Client: The target is the 50S ribosomal protein L7Ae from a Nitrosopumilales archaeon: MAKILEKAVKDGMKEGKCIMGTKQAITSVKNSKLIVLSNSIPQDALEKIRGAAKNGKVSTIDFNGSSVELGKLCGVQYRVSTLSLSSMNESDLKSILKESKREVE

The starting binder is a nanobody: QVQLVESGGGLVQAGGSLRLSCAASGFTGPIVQMHWYRQAPGKEREWVAAIDVDEDSTHYADSVKGRFTISRDNAKNTVYLQMNSLKPEDTAVYYCNVWGYLSPDRLDSYWGQGTQVTVSS

Computed backbone of the complex, before any changes:
């Protein structure tokens, strides 16, 4: 698991810069720096959020874990299928996206 | 200008109840997600409860399930935390965190100043 992504999520939660939920991520896509997707997100929801992210020119990243594990990372005790970070350290964002691009390629 | 006004904290005996309020003003668009957090002396802030307006859902930390209830009043833009069966370990400063729109494309979050809850044994 990429430790930089996990730290960015934890820091965002502490600062109140993470909003949770697929509907919330879609409706707030223009205010998002990064969208984080659990591996257990339902297919219909995944298609909607990827479409919204593409239209809003916002990067997405696949979290290597279920919605239960993403919720745990966020420090909440409920399932989180989608997480939107409204701000984050630019150095961390670049590192996360570079690592993600390498994994896909 | 967004303002969050928290109230309802105080000193209460173990087993007692308190109701916290967080009244929001100044948002020009919808409020979409609200949280309660708490921070005990010398500890990191921890999540307590959440309410999601669009999903019409509520969630709780395991340590407060069955004792605390989060709710909201749309007409007043206010979120509440009803705290029953209070324990000394619930002693903390309680903060509300509210997500809402300032314009159609601008979503931001705001924190209240906190309200002290002290539960004596």
């Amino acid at each position: 698991m990429a430790k930089i992504l996990e730290k960015a999520v934890k820091d965002g939660m502490k600062e109140g810069k993470c909003i949770m939920g697929t509907k919330q991520a879609i409706t707030s896509v223009k205010n998002s720096k990064l969208i984080v997707l659990s591996n257990s997100i339902p297919q219909d929801a995944l298609e909607k959020i990827r479409g919204a992210a593409k239209n809003g020119k916002v990067s997405t990243i696949d979290f290597n874990g279920s919605s239960v594990e993403l919720g745990k990372l966020c420090g909440v005790q409920y399932r989180v299928s989608t997480l939107s970070l409204s701000s984050m350290n630019e150095s961390d964002l670049k590192s996360i996206l570079k690592e993600s691009k390498r994994e896909v390629e | 200008q967004v303002q969050l006004v928290e109230s309802g904290g105080g000193l209460v005996q173990a087993g007692g109840s308190l109701r916290l309020s967080c009244a929001a003003s100044g948002f020009t668009g919808p409020i979409v997600q609200m949280h309660w957090y708490r921070q005990a002396p010398g500890k990191e802030r921890e999540w307590v409860a959440a309410i999601d307006v669009d999903e019409d859902s509520t969630h709780y930390a395991d340590s407060v399930k069955g004792r605390f209830t989060i709710s909201r009043d749309n007409a007043k833009n206010t979120v509440y935390l009803q705290m029953n069966s209070l324990k000394p370990e619930d002693t903390a400063v309680y903060y509300c965190n509210v997500w809402g729109y300032l314009s159609p494309d601008r979503l931001d979050s705001y924190w209240g100043q906190g309200t002290q809850v002290t539960v004596s044994s």

Where do they meet?

Consultant: At the target strand from Cys18 to Met20, the helix carrying Lys23 and Gln24, and nearby loops, including Lys30 and Tyr78. All structures and binding outcomes here are computed, not measured. Numbering is sequential along each chain, with no antibody scheme. Each mutant is built on and compared with the reference, the best design so far.

Client: What does L107F do? The binder's CDR3 Leu107 rests on target Ile19 and Ser28, and its backbone hydrogen-bonds to Asn31.

Consultant: Predicted affinity is higher, so this becomes the reference. Phe107 covers target Ile19 and Gln24, and its backbone bond moves to Ser28. The ring may fill this patch better.

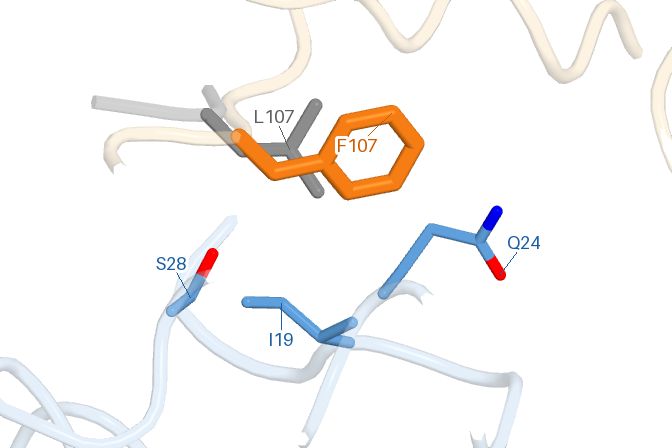
L107F beside target Ile19, Gln24 and Ser28, with the old side chain gray, the new one orange and target residues blue. In every panel, a dashed line is a polar contact in that particular model; the discussion ignores those that don't recur across predictions.

Client: And Q33V, A50G, Y101W and D105S together? The original residues respectively bond to the target's Met20 backbone, touch Tyr78, bond to Thr27 and form a salt bridge with Lys30.

Consultant: That is a much poorer predicted binder, with no reliable docking. Losing several polar partners could explain it, but no mutation can be singled out.

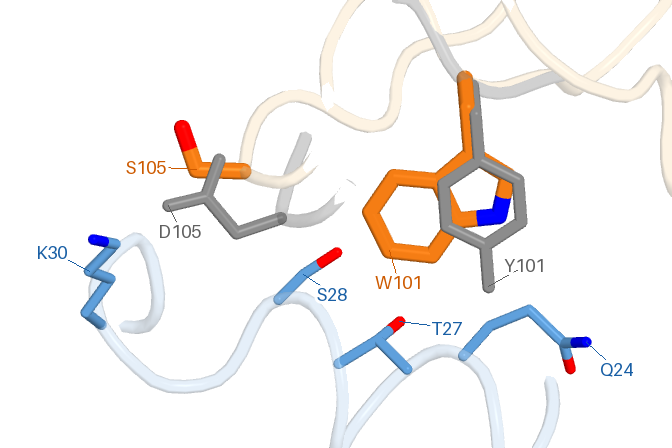
D105S and Y101W with target Gln24, Thr27, Ser28 and Lys30.

Client: What about Y101S with P104N? In CDR3, Tyr101 lies against target Thr27 and hydrogen-bonds to it, while Pro104 only grazes it.

Consultant: The pair is predicted to be strongly deleterious, leaving the binding mode uncertain. Serine may lack the reach, or the loop may need proline's rigidity.

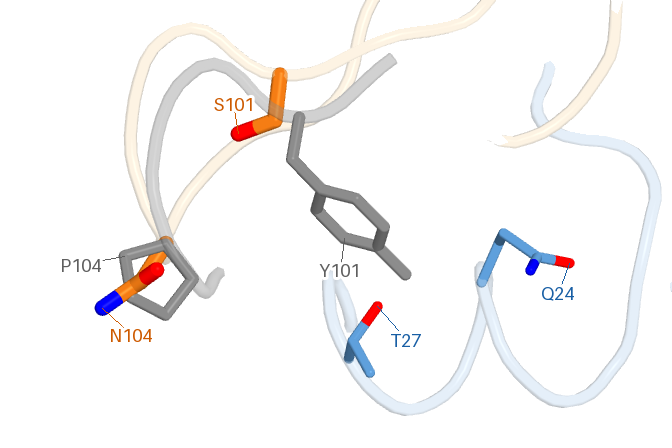
Y101S and P104N near target Gln24 and Thr27.

Client: How do D52L, D54L, D105G and R106W fare? In CDR2, Asp52 has no stable partner, while Asp54 pairs with target Lys23 and bonds to Gln24. In CDR3, Asp105 pairs with target Lys30, and Arg106 brushes Ser28 and Asn31.

Consultant: Predicted affinity is much higher, and all four carry forward. Leu52 settles on target Met20 and Tyr78, Leu54 on Lys23, Gln24 and Thr27, and Trp106 on Asn31. Gly105 makes little contact. Burying nonpolar surface plausibly outweighs the lost salt bridges, though the credit belongs to the set.

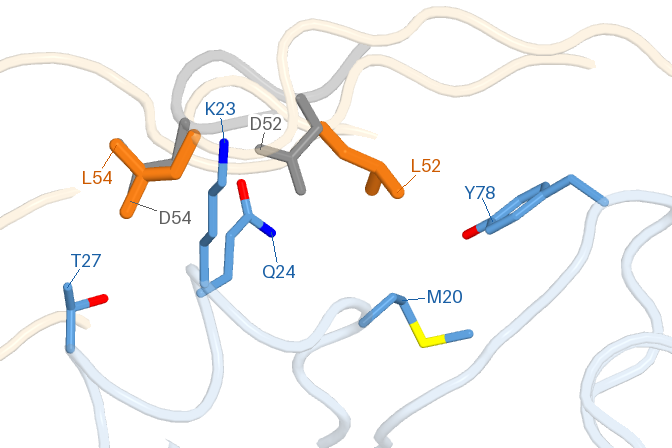
D52L and D54L among target Met20, Lys23, Gln24, Thr27 and Tyr78.

Client: What of G105D with F107A? Gly105 skims target Lys30, and Phe107 covers Ile19, Thr27 and Ser28.

Consultant: They are predicted to be neutral, so the reference stands. Asp105 restores the salt bridge to target Lys30, while Ala107 keeps only a backbone bond to Asn31. A gain and a loss may cancel.

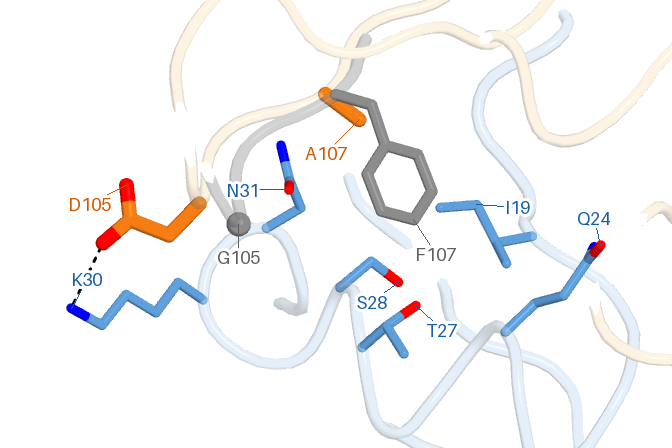
F107A and G105D with target Ile19, Thr27, Ser28, Lys30 and Asn31.

Client: And L52R alone? Leu52 sits against target Met20 and Tyr78.

Consultant: It is predicted to destabilize the complex severely, and no dependable arrangement emerges. A long, charged side chain probably fits badly against those largely nonpolar neighbors.

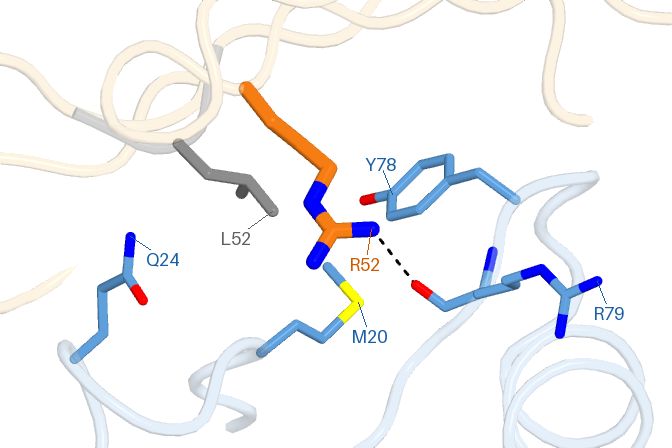
L52R near target Met20, Gln24, Tyr78 and Arg79.

Client: What happens with E55Q? CDR2's Glu55 hydrogen-bonds to the backbone of target Thr22, Lys23 and Gln24.

Consultant: Predicted affinity is far lower, with no convincing placement of the binder. Those residues begin a helix, where free backbone NH groups welcome a negative charge. Glutamine has a similar shape but is uncharged, so it likely caps the helix poorly.

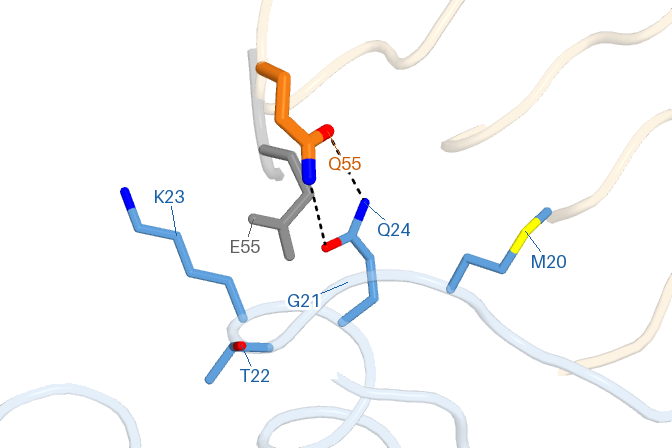
E55Q beside the target stretch from Met20 to Gln24.

Client: Suppose L52S accompanies G105D. Leu52 contacts target Met20 and Tyr78, and Gly105 hardly reaches Lys30.

Consultant: The mutant is a far poorer predicted binder, without a trustworthy docked structure. G105D was tolerated alongside F107A, so suspicion falls on the lost leucine packing. Earlier designs docked with Asp52, however, so that need may depend on the surrounding residues.

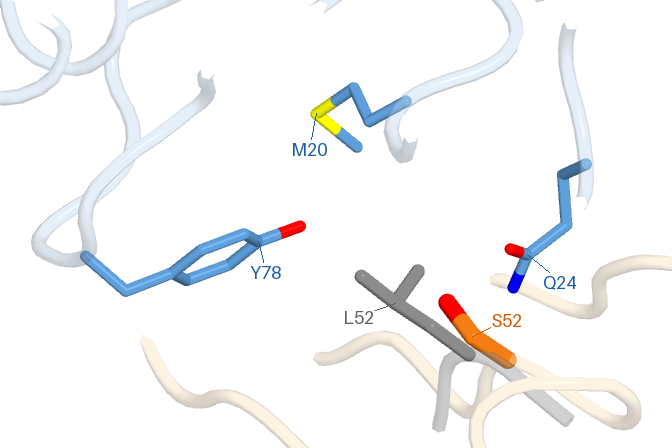
L52S with target Met20, Gln24 and Tyr78.

Client: How about W99Q? CDR3's Trp99 lies along target Lys17, Cys18 and Ile19, bonding to the backbone of Gly16 and Cys18.

Consultant: It is predicted to be deleterious. Gln99 retains the hydrogen bonds but packs only against target Gly16, which suggests that the ring's broad surface matters.

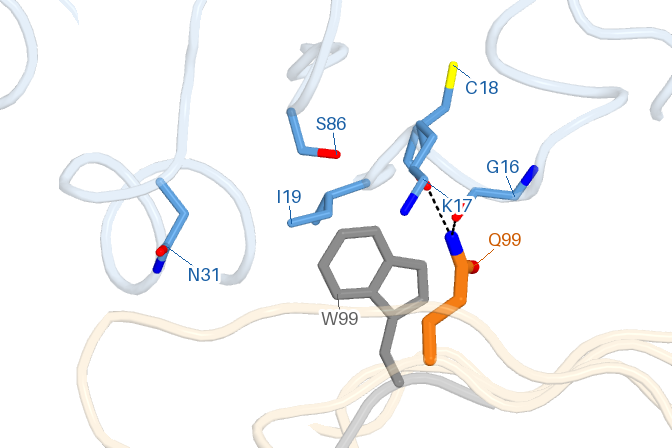
W99Q with target Gly16 through Ile19, Asn31 and Ser86.

Client: And N97L with G105K? These CDR3 positions lightly touch target Gly16 and Lys30, respectively.

Consultant: Predicted affinity is lower. Leu97 gains packing on target Gly16 and Lys105 grazes Asn31, but the binder's Gln33 loses its bonds to Cys18 and Gln24. That loss, or a positive charge near target Lys30, may contribute.

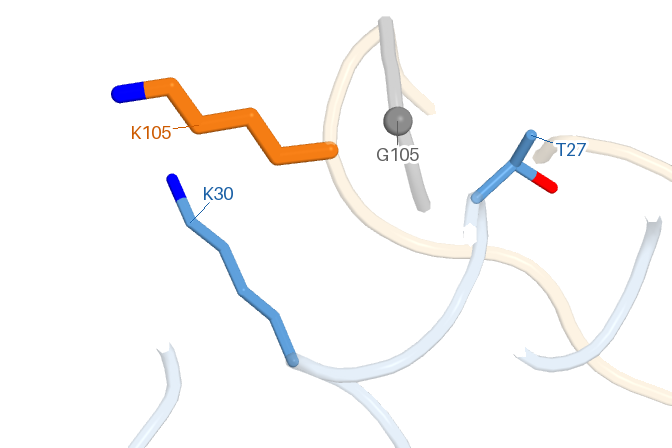
G105K near target Thr27 and Lys30.

Client: What do V32K and S57E do? CDR1's Val32 just brushes target Gln24, and CDR2's Ser57 has no lasting contact.

Consultant: The pair is predicted to be beneficial and joins the reference. Neither new side chain engages the target appreciably. Elsewhere, the binder's Tyr101 and Phe107 pick up target Gln24, but other contacts disappear, so the gain has no clear explanation.

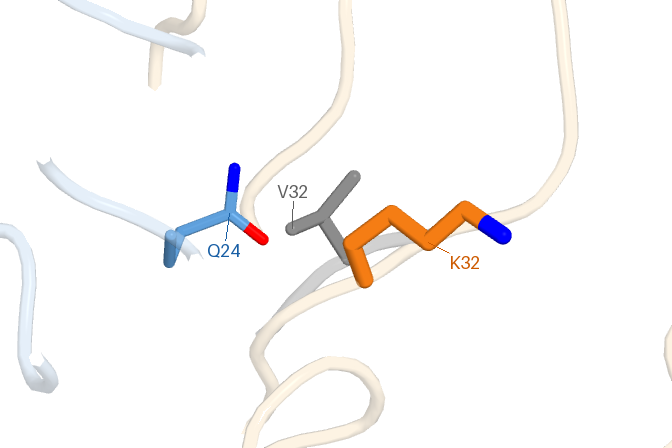
V32K near target Gln24.

Client: What about Q33L, L54D, E55I and G105Q? Gln33 bonds to the target's Cys18 and Met20 backbone, Leu54 rests on Lys23 and Gln24, Glu55 caps the helix, and Gly105 skims Thr27 through Asn31.

Consultant: Together they are predicted to destabilize the complex greatly. Asp54 and Ile55 hold no steady contact, and Leu33 and Gln105 scarcely touch the target. Losing the cap is a likely cause, given E55Q, though the others may add to it.

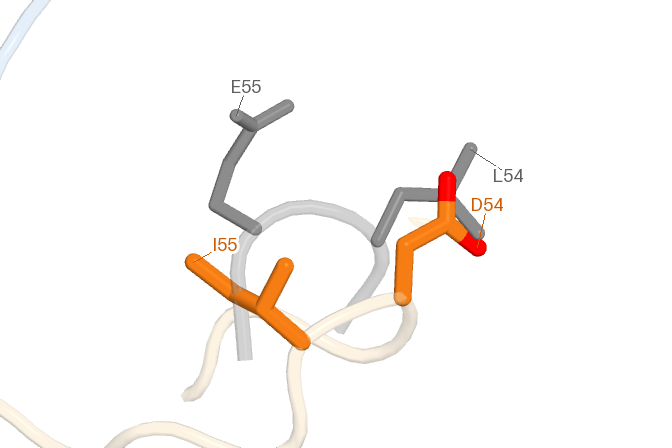
Close-up of the binder's E55I and L54D mutations.

Client: And L54V with G105E? Leu54 leans on target Lys23 and Gln24, and Gly105 is loosely beside Lys30.

Consultant: Predicted affinity is essentially unchanged, and the reference stays. Val54 keeps the same partners, while Glu105 pairs with target Lys30. A smaller nonpolar residue seems adequate at 54, and the salt bridge again comes without a net gain.

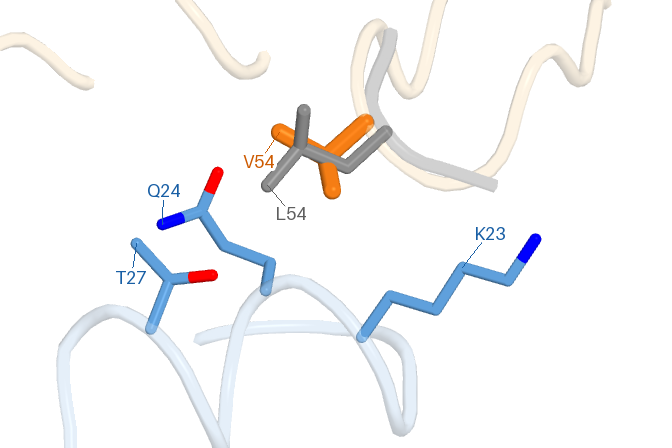
L54V against target Lys23, Gln24 and Thr27.

Client: How does N97A combine with F107L? Asn97 grazes target Gly16, while Phe107 spans Ile19, Gln24 and Ser28 and makes a backbone bond to Asn31.

Consultant: They are predicted to be highly deleterious. Ala97 has no stable contact, and Leu107 keeps only target Ile19. The binder's His35 and Arg45 also lose bonds to target Tyr78 and Lys14. Both mutants replacing Asn97 suffer, hinting that it supports the loop, but neither isolates it.

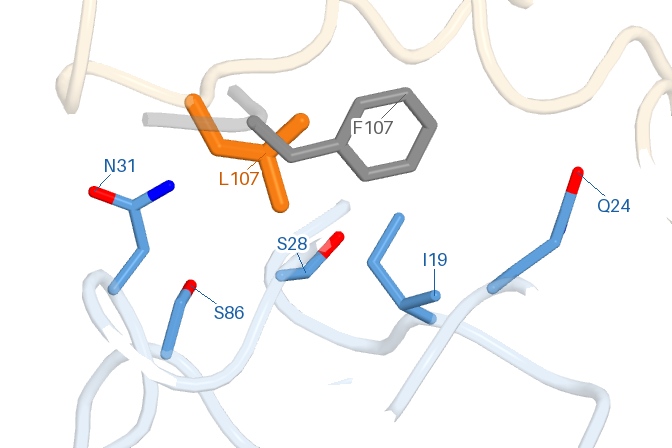
F107L with target Ile19, Gln24, Ser28, Asn31 and Ser86.

Client: What of F107S with S109F? Phe107 covers that same Ile19 patch, and CDR3's Ser109 bonds to the target's Gly16 backbone.

Consultant: The predicted effect is neutral, so neither is kept. Ser107 nearly lets go, while Phe109 spreads over target Gly16 through Ile19 and Ser86, where the binder's Trp99 loses contacts. One ring may be compensating for another.

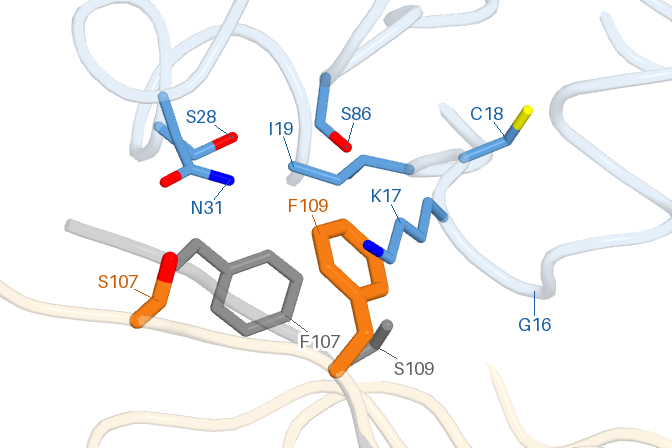
S109F and F107S with target Gly16 through Ile19, Ser28, Asn31 and Ser86.

Client: And Q33L with F107Y? Gln33 bonds to the backbone of target Cys18 and Met20, and Phe107 lies on Ile19, Gln24 and Ser28.

Consultant: Predicted affinity is much lower. Tyr107 still covers target Ile19 and Gln24, but Leu33 loses the backbone bonds, and the binder's Leu52 and Leu54 lose packing. Leucine's side chain cannot hydrogen-bond, making Q33L the likelier cause, although it is never tested alone.

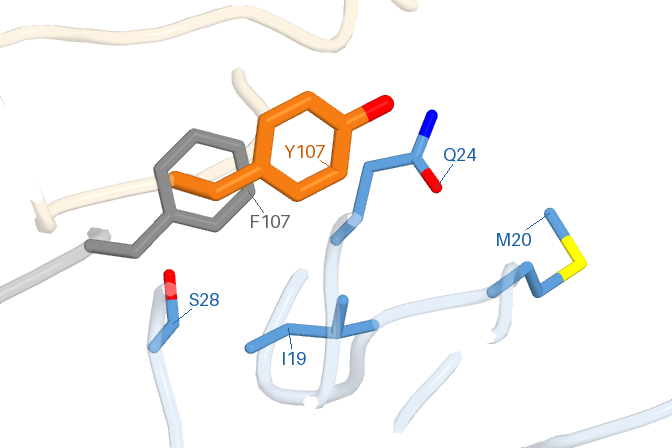
F107Y with target Ile19, Met20, Gln24 and Ser28.

Client: Which design comes out best?

Consultant: The one carrying V32K, D52L, D54L, S57E, D105G, R106W and L107F. It is a far better predicted binder than the start, with a confidently modelled interface: QVQLVESGGGLVQAGGSLRLSCAASGFTGPIKQMHWYRQAPGKEREWVAAILVLEDETHYADSVKGRFTISRDNAKNTVYLQMNSLKPEDTAVYYCNVWGYLSPGWFDSYWGQGTQVTVSS

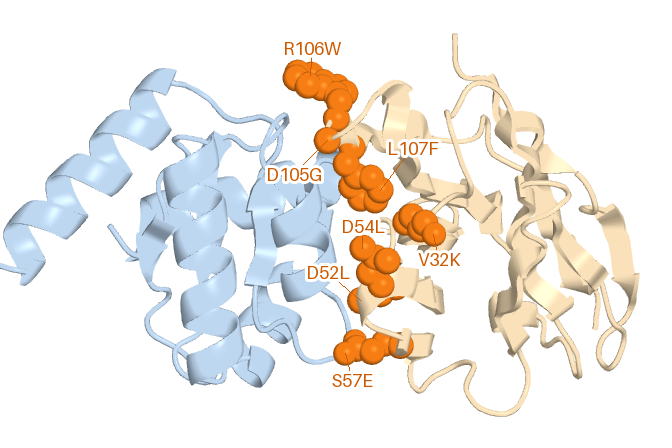
The final complex, with the target pale blue, the binder pale orange and side chains that differ from the start as orange spheres.

Client: So what does this target want from a binder?

Consultant: The predictions favor polar groups matched to exposed target backbone, surrounded by nonpolar packing. Single mutations make the clearest case for Glu55 capping the target helix at Thr22 to Gln24, Leu52 against Met20 and Tyr78, and Trp99 along Lys17 to Ile19. Grouped mutations also support keeping the binder's Gln33 for the strand backbone and Tyr101 for Thr27, along with Asn97.

Position 54 appears to suit leucine or valine. Phenylalanine beats leucine at 107, though smaller residues are tolerated alongside certain other mutations. The binder's framework residues Trp47 and Trp111 cover target Val76 to Tyr78 and Glu15 to Gly16, but their importance is untested.

The predictions argue against removing the charge at 55, putting arginine or serine at 52, trading away the ring at 99, or making 33 nonpolar. They give little reason to pursue a salt bridge to target Lys30 at the expense of packing.